A binder for this bacteriocin immunity protein from Lactobacillales faces a mixed chemical problem. The site is largely helical, with acidic side chains lying close to nonpolar ones, so covering its greasy parts risks burying a charge without a partner. The binder here is a nanobody. No experimental measurements are involved: all structures and binding effects are computational predictions.

Target sequence: MMESQKAEEMMDQISQAYGDKEIQELPEVQKFLLVNAQLLEKTEACGLVATKICKEIALYAFSHQRSFPKALGELHSQLKHEAMKYDATAMAAILLPVWF

Starting nanobody: QVQLVESGGGLVQAGDSLRLSCAASGLTLSDYNMGWFRQAPGREREFVASIRKSGRTLYGTDSVKGRFAISRDNAKNTMYLQMNSLKPEDTAVYYCAALGILILGYDALYWGQGTQVTVSS

Numbering runs sequentially along each chain, not by an antibody scheme. Initially, the binder's CDR2 loop faces the target's Glu8, Glu9, Met11 and Asp12, while CDR3 lies along residues from Ile14 to Glu41. Framework Glu44 pairs with target Lys21. Each candidate mutates the working design, the best so far, which changes only when a candidate improves on it. Mutated residues always belong to the binder, and their contact partners to the target.

## Candidate 1

Ser54, which hydrogen-bonds to target Glu8, is mutated to Asn. In this variant, the predicted association is weaker than in the working design. No reliable binding geometry emerges. Asn can also donate hydrogen bonds, but its longer reach may suit this spot less well.

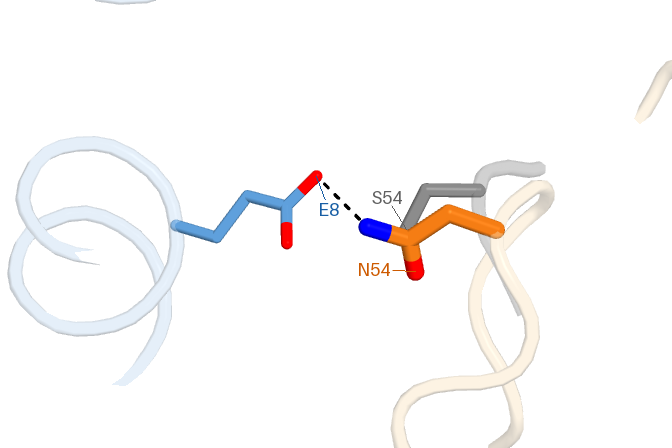
Ser54 to Asn beside target Glu8, with the old side chain gray, the new one orange and target residues blue. These views use one predicted model apiece and draw its polar contacts as dashes; the text goes by what most predictions agree on, which may be fewer bonds.

## Candidate 2

Leu104, resting against target Ser15 and Gln16, is mutated to Met. With this change, the complex is expected to be more stable, and Met104 is carried forward. Its partners are unchanged, so the contacts do not explain the gain, though a flexible, unbranched chain may settle more easily against the helix.

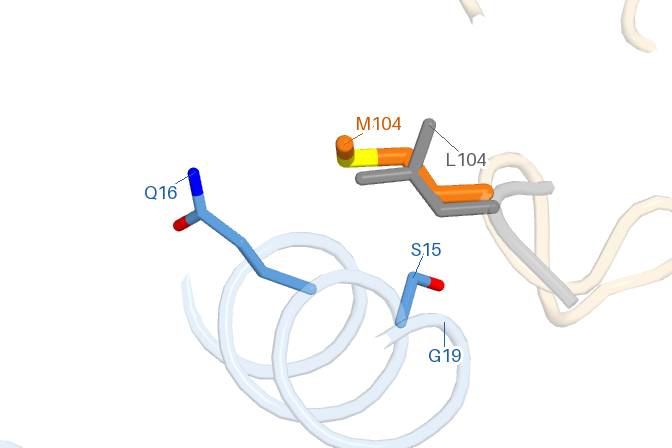
Leu104 to Met, with target Ser15, Gln16 and Gly19.

## Candidate 3

The mutations are Lys53 to Arg, Gly105 to Ser and Tyr106 to Pro. Lys53 has no lasting contact, Gly105 grazes target Tyr18 and Gln24, and Tyr106 grazes Gln24. This binder is predicted to outperform the working design, and all three mutations are kept. Ser105 now lies against Tyr18 and Pro106 against Gln24, while Arg53 still lacks a regular partner. Replacing Gly and introducing Pro may stiffen CDR3, but no single mutation can take the credit.

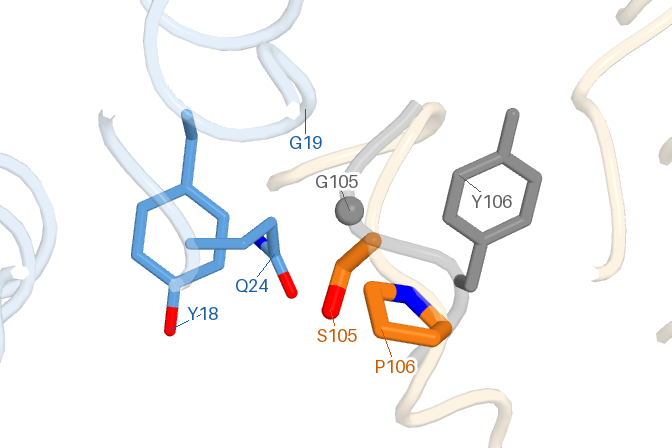
Gly105 to Ser and Tyr106 to Pro, with target Tyr18, Gly19 and Gln24.

## Candidate 4

Leu102, nestled among target Ile14, Ser15, Tyr18, Leu34 and Ala37, is mutated to Trp. The model estimates that this greatly diminishes binding. It finds no convincing arrangement of the complex, probably because the indole is too bulky for this mostly nonpolar pocket.

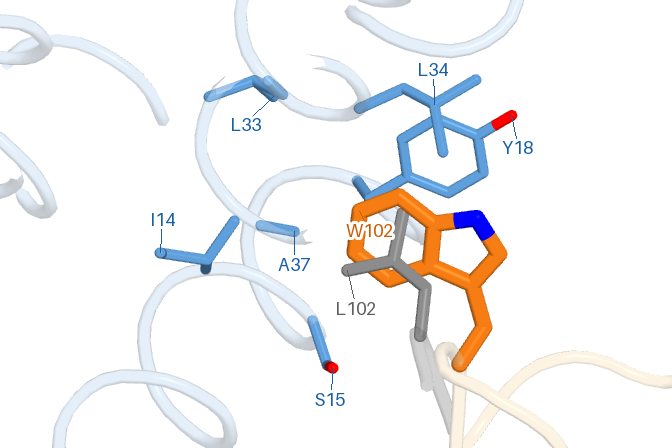
Leu102 to Trp, with target Ile14, Ser15, Tyr18, Leu33, Leu34 and Ala37.

## Candidate 5

The mutations are Ile101 to Arg, Met104 to Gly and Ser105 to Gly. Ile101 touches target Ala37, Gln38 and Glu41, Met104 touches Ser15 and Gln16, and Ser105 touches Tyr18. The variant's computed hold on the target is weaker than the working design's. Arg101 reaches Met11 and forms a salt bridge with Glu41, but the glycines contribute little contact, and the binder's Pro106 leaves Gln24. Lost packing and a looser loop may outweigh the new ion pair.

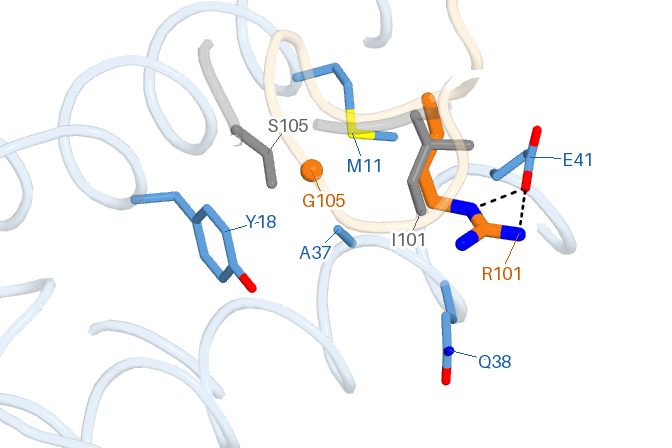
Ile101 to Arg and Ser105 to Gly, with target Met11, Tyr18, Ala37, Gln38 and Glu41.

## Candidate 6

Ile101, against target Ala37, Gln38 and Glu41, is mutated to Thr. With Thr here, the complex is expected to be less stable. Thr101 keeps Ala37, gains Met11 and hydrogen-bonds to Glu41, but loses Gln38. An exposed hydrogen bond competes with water and may not repay the loss of nonpolar surface.

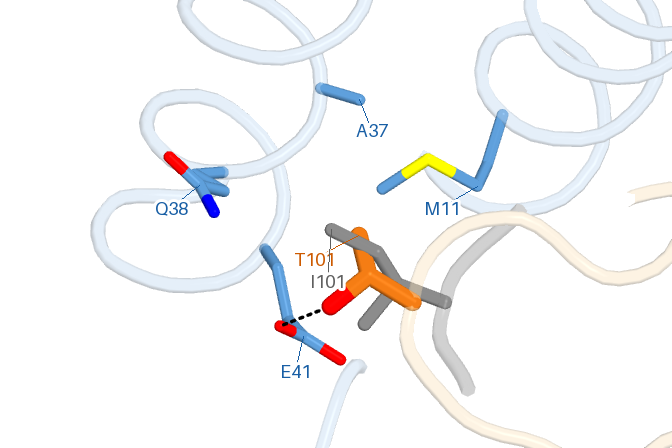
Ile101 to Thr, with target Met11, Ala37, Gln38 and Glu41.

## Candidate 7

Leu102, in the pocket between target Ile14, Tyr18 and Leu34, is mutated to Gly. The binder is predicted to fall far short of the working design. Its placement becomes uncertain, presumably because Gly leaves the pocket empty and the loop more mobile.

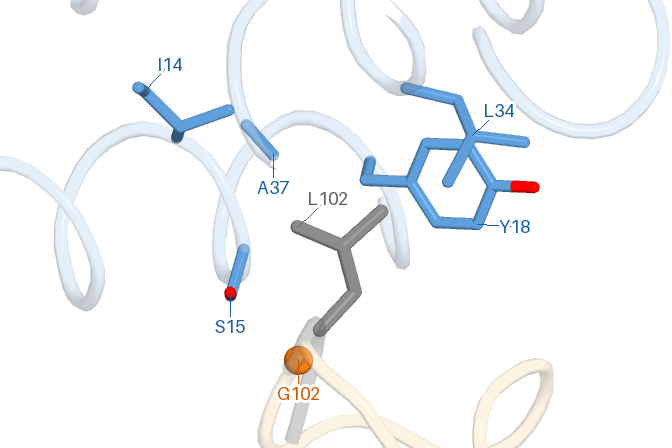
Leu102 to Gly, with target Ile14, Ser15, Tyr18, Leu34 and Ala37.

## Candidate 8

The mutations are Ser54 to Arg, Met104 to Gln and Pro106 to Leu. Ser54 hydrogen-bonds to target Glu8, Met104 meets Ser15 and Gln16, and Pro106 meets Gln24. The model estimates a large drop in binding. Arg54 lies against Glu8 and forms a salt bridge with the target's Glu44, Gln104 keeps the same partners, and Leu106 makes no regular contact. Losing the serine hydrogen bond, the methionine's nonpolar character or the proline's rigidity could each contribute.

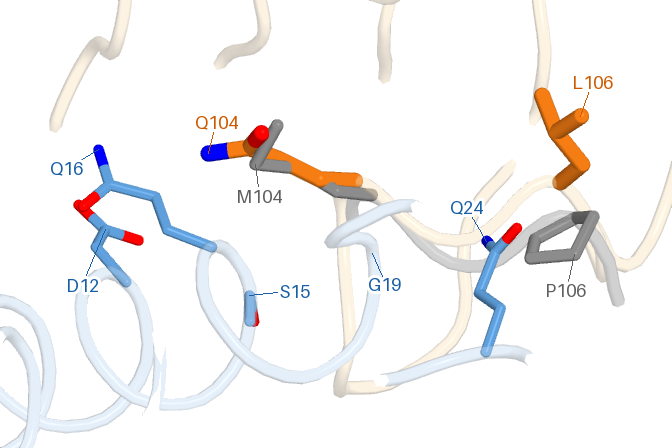
Met104 to Gln and Pro106 to Leu, with target Asp12, Ser15, Gln16, Gly19 and Gln24.

## Candidate 9

The mutations are Arg52 to Ile, Leu102 to Ile and Ser105 to Tyr. Arg52 covers target Met11 and pairs with Asp12, Leu102 fills the pocket, and Ser105 touches Tyr18. Predicted binding in this variant is much weaker than in the working design. No dependable bound structure results. Ile52 cannot form the salt bridge, but the altered shapes in CDR3 may matter as much.

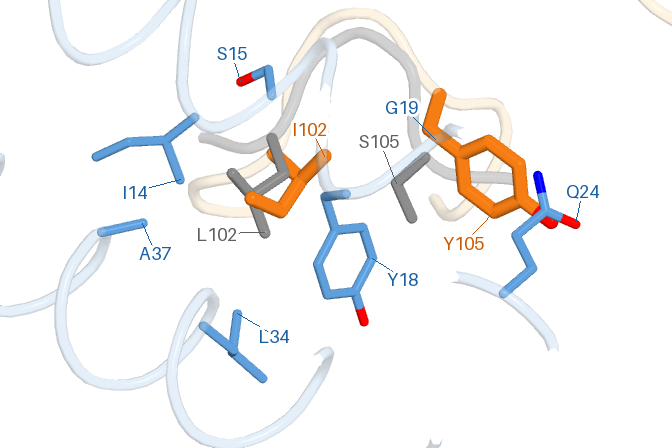
Leu102 to Ile and Ser105 to Tyr, with target Ile14, Ser15, Tyr18, Gln24, Leu34 and Ala37.

## Candidate 10

The mutations are Arg56 to Glu, Leu58 to Val and Pro106 to Val. Arg56 lies along target Glu8 and Glu9 and forms a salt bridge with Asp12, Leu58 touches Asp12, and Pro106 touches Gln24. With these changes, the complex is expected to be far less stable. The binder cannot be placed reliably. Repulsion between Glu56 and the acidic patch is a plausible cause, though it is not isolated here.

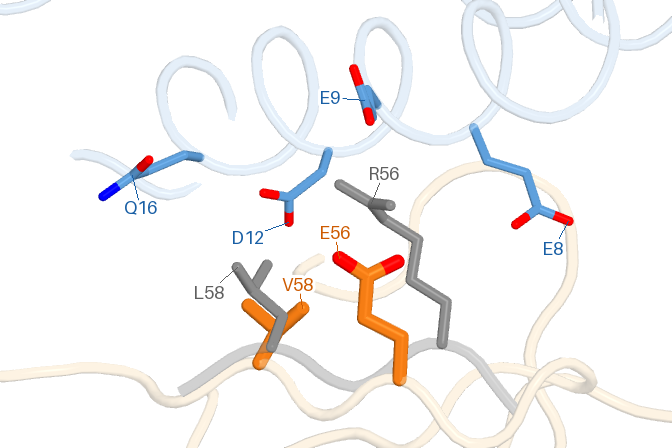
Arg56 to Glu and Leu58 to Val, with target Glu8, Glu9, Asp12 and Gln16.

## Candidate 11

The mutations are Arg56 to Gly, Leu58 to Thr and Ile101 to Arg. Arg56 and Leu58 both meet target Asp12, while Ile101 meets Ala37, Gln38 and Glu41. In the calculations, this binder greatly underperforms the working design, and its orientation is unresolved. No negative charge is introduced, so removing the salt bridge and nonpolar contacts may be damaging enough.

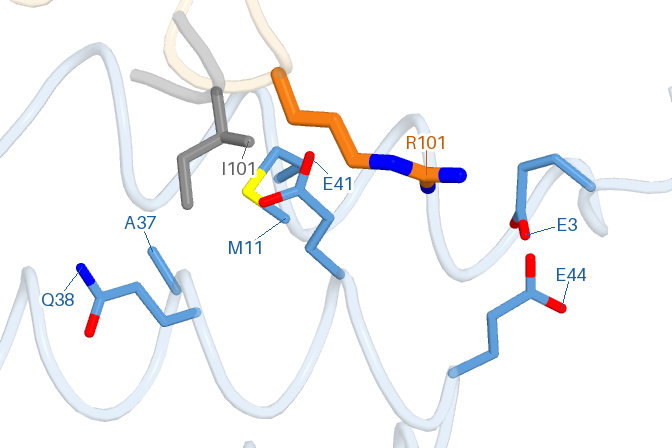
Ile101 to Arg, with target Glu3, Met11, Ala37, Gln38, Glu41 and Glu44.

## Candidate 12

Ile103, whose backbone hydrogen-bonds to target Ser15, is mutated to Leu. The model estimates that this boosts binding, and Leu103 joins the working design. Leu103 rests against Ser15, which now hydrogen-bonds to the binder's Arg52 and Leu102 backbone instead. The binder's Met104 shifts from Gln16 to Tyr18, a contact that Ser105 gives up. Moving the side-chain branch away from the backbone may let the loop seat better.

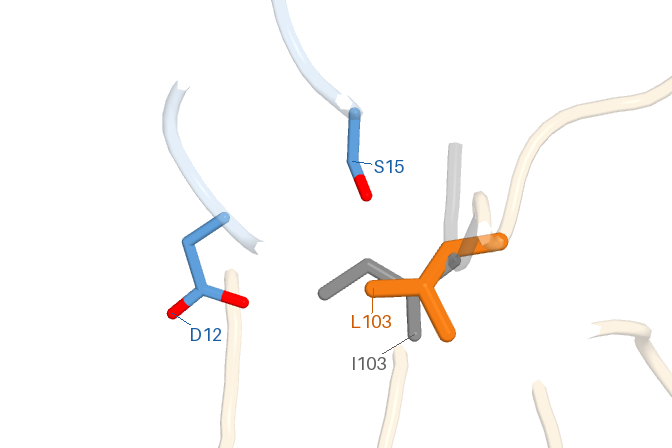
Ile103 to Leu, with target Asp12 and Ser15.

## Candidate 13

The mutations are Arg56 to Asp, Leu103 to Tyr and Pro106 to Ala. Arg56 spans target Glu8, Glu9 and its salt-bridge partner Asp12, Leu103 touches Ser15, and Pro106 by now touches Tyr18. The variant's predicted grip is much weaker than the working design's. Asp56 sits near the like charge of Glu8, Tyr103 reaches Met11 and hydrogen-bonds to Asp12, and Ala106 only brushes Gln24. The binder's Arg52 abandons Met11 and Ser15 and pairs with Glu8. Repulsion and this rearrangement probably outweigh the tyrosine's new contacts.

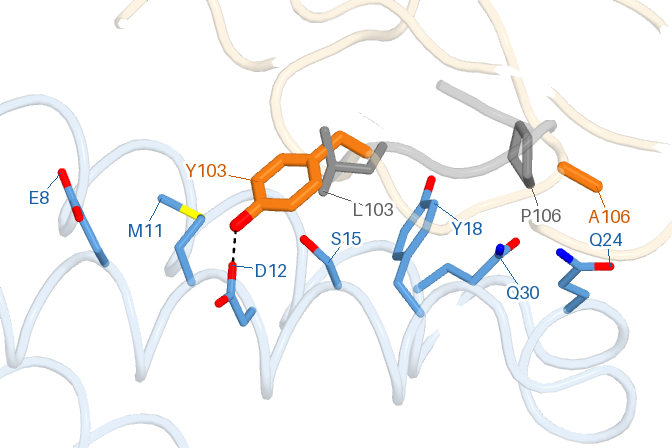
Leu103 to Tyr and Pro106 to Ala, with target Met11, Asp12, Ser15, Tyr18 and Gln24.

## Candidate 14

Leu29 in CDR1, which has no persistent target contact, is mutated to Ile. The complex is expected to be about as stable as before, so Leu29 stays. Ile29 also remains clear of the target, which likely explains the indifference.

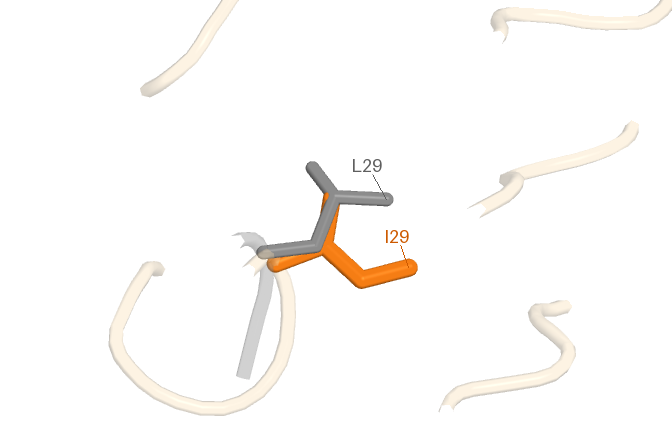
Leu29 to Ile, with no target residue near enough to draw.

## Candidate 15

Leu102, filling the pocket and hydrogen-bonding to target Ser15 through its backbone, is mutated to Lys. The binder is predicted to perform far below the working design. No trustworthy complex is found. Burying a charge among nonpolar side chains would cost hydration with little in return.

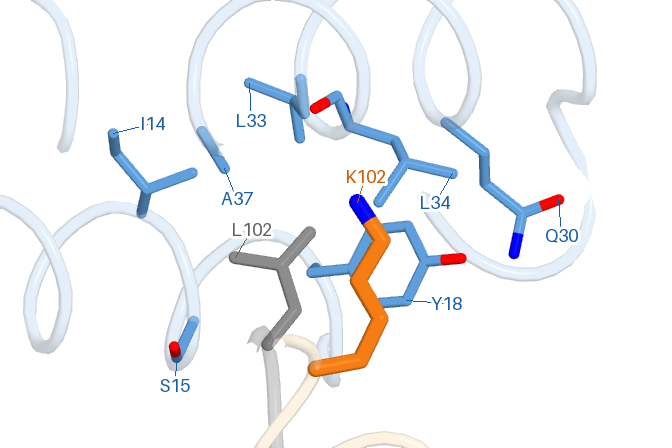
Leu102 to Lys, overlaid on the earlier design's pose, with target Ile14, Ser15, Tyr18, Leu34 and Ala37.

## Candidate 16

Ile101, alongside target Ala37, Gln38 and Glu41, is mutated to Pro. The model estimates that this diminishes binding. Pro101 touches Met11 and Glu41 and makes a backbone hydrogen bond to Ser15, but loses Ala37 and Gln38. Elsewhere, the binder's Leu58 leaves Asp12, and Arg53 loses a salt bridge it has acquired with Glu41. Like Thr, Pro may be too short to cover the patch that Ile does.

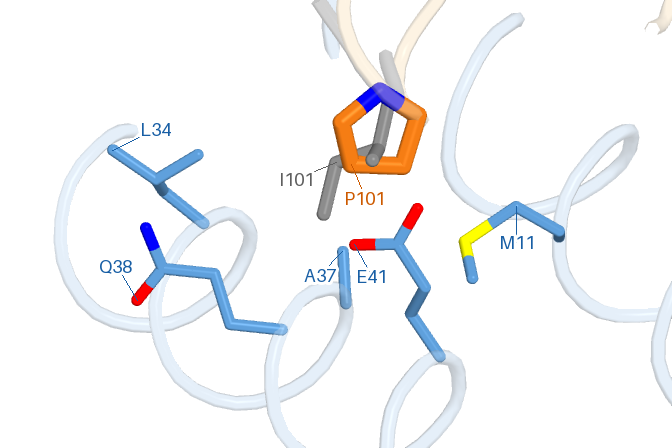
Ile101 to Pro, with target Met11, Leu34, Ala37, Gln38 and Glu41.

## Candidate 17

Arg52, which covers target Met11, pairs with Asp12 and hydrogen-bonds to Ser15, is mutated to Lys. In this variant, computed binding is far weaker than in the working design. No clear binding mode remains, although the charge is preserved. Arginine's broad guanidinium group can probably serve several partners in a way that lysine's single amine cannot.

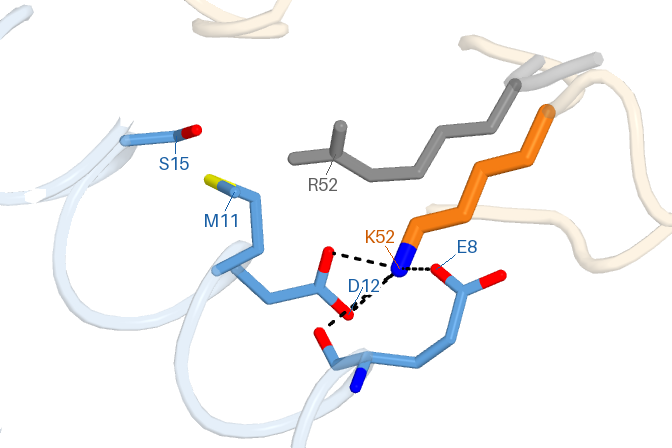
Arg52 to Lys, with target Glu8, Met11, Asp12 and Ser15.

## Candidate 18

The mutations are Arg53 to Phe, Arg56 to Lys and Leu102 to Asn. Arg53 touches target Met1 and pairs with Glu41, Arg56 pairs with Asp12, and Leu102 occupies the pocket. With all three, the complex is expected to be much less stable. Its geometry is undetermined. A polar amide in the pocket could suffice to explain this, so little can be concluded about either arginine.

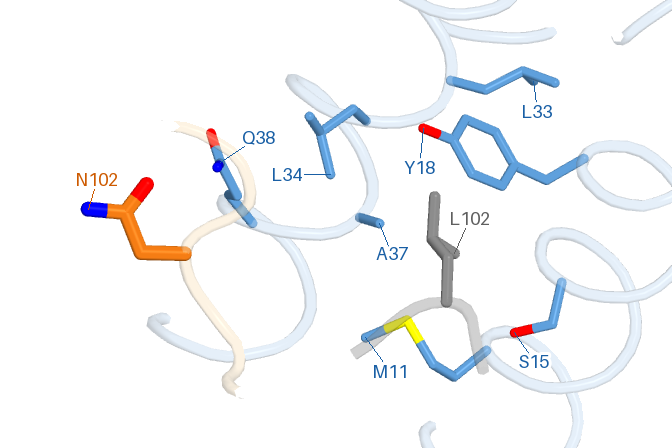
Leu102 to Asn, overlaid on the earlier design's pose, with target Ser15, Tyr18, Leu33, Leu34 and Ala37.

## Candidate 19

Leu102, in contact with target Ile14, Ser15, Tyr18, Leu34 and Ala37, is mutated to Ile. The binder is predicted to underperform the working design by a wide margin. Ile102 retains only Ser15 and Tyr18, while the binder's Arg52 loses its hydrogen bond to Ser15 and Arg53 its salt bridge to Glu41. Since Leu and Ile are isomers, shape is the likely cause: branching next to the backbone seems to keep Ile out of the pocket's depths.

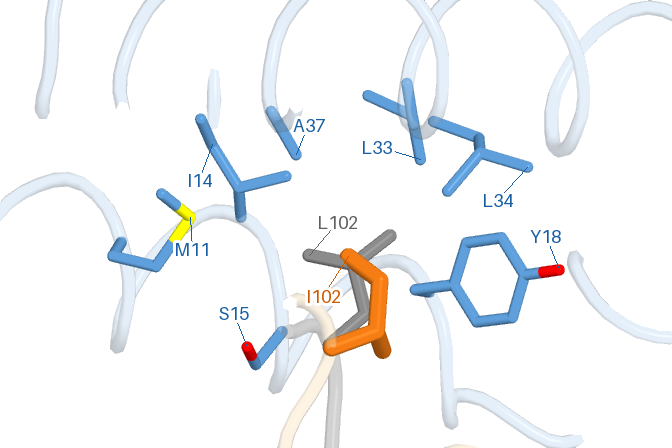
Leu102 to Ile, with target Met11, Ile14, Ser15, Tyr18, Leu34 and Ala37.

## The resulting design

The best design overall is candidate 12, which carries Lys53 to Arg, Ile103 to Leu, Leu104 to Met, Gly105 to Ser and Tyr106 to Pro. It is predicted to bind far better than the starting nanobody, with moderate confidence in the modelled interface.

Final sequence: QVQLVESGGGLVQAGDSLRLSCAASGLTLSDYNMGWFRQAPGREREFVASIRRSGRTLYGTDSVKGRFAISRDNAKNTMYLQMNSLKPEDTAVYYCAALGILLMSPDALYWGQGTQVTVSS

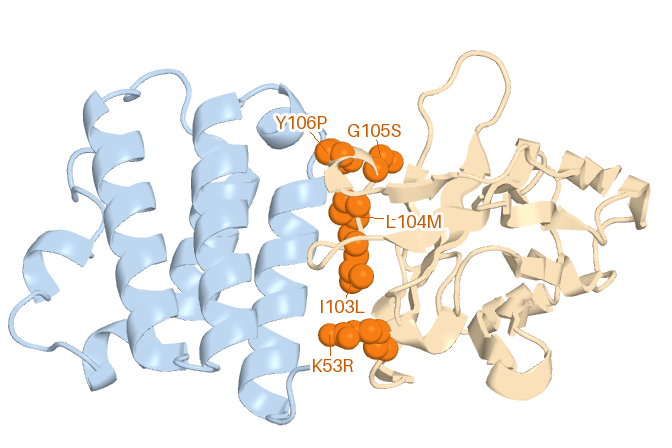
The whole final complex, with the target pale blue, the binder pale orange and side chains that differ from the start as orange spheres.

Against this target, the predictions favor a precisely shaped nonpolar anchor beside a positively charged CDR2. The anchor is the binder's Leu102, in the pocket formed by target Ile14, Ser15, Tyr18, Leu34 and Ala37. Around it, they favor Ile101 over target Ala37, Gln38 and Glu41, Leu103 against Ser15, and flexible Met104 along Ser15, Tyr18 and Gly19. On the acidic side, they favor Arg52 linking target Met11, Asp12 and Ser15, and a small hydroxyl at binder position 54 for Glu8. The binder's Arg53, Arg56, Leu58, Ser105 and Pro106 also belong to the favored set, but were changed only in combinations, so their separate value is uncertain.

The predictions argue against larger, smaller, charged or differently branched residues at binder position 102, Lys in place of Arg52, and probably acidic residues at position 56. They also disfavor trading nonpolar coverage at position 101 for an extra polar contact.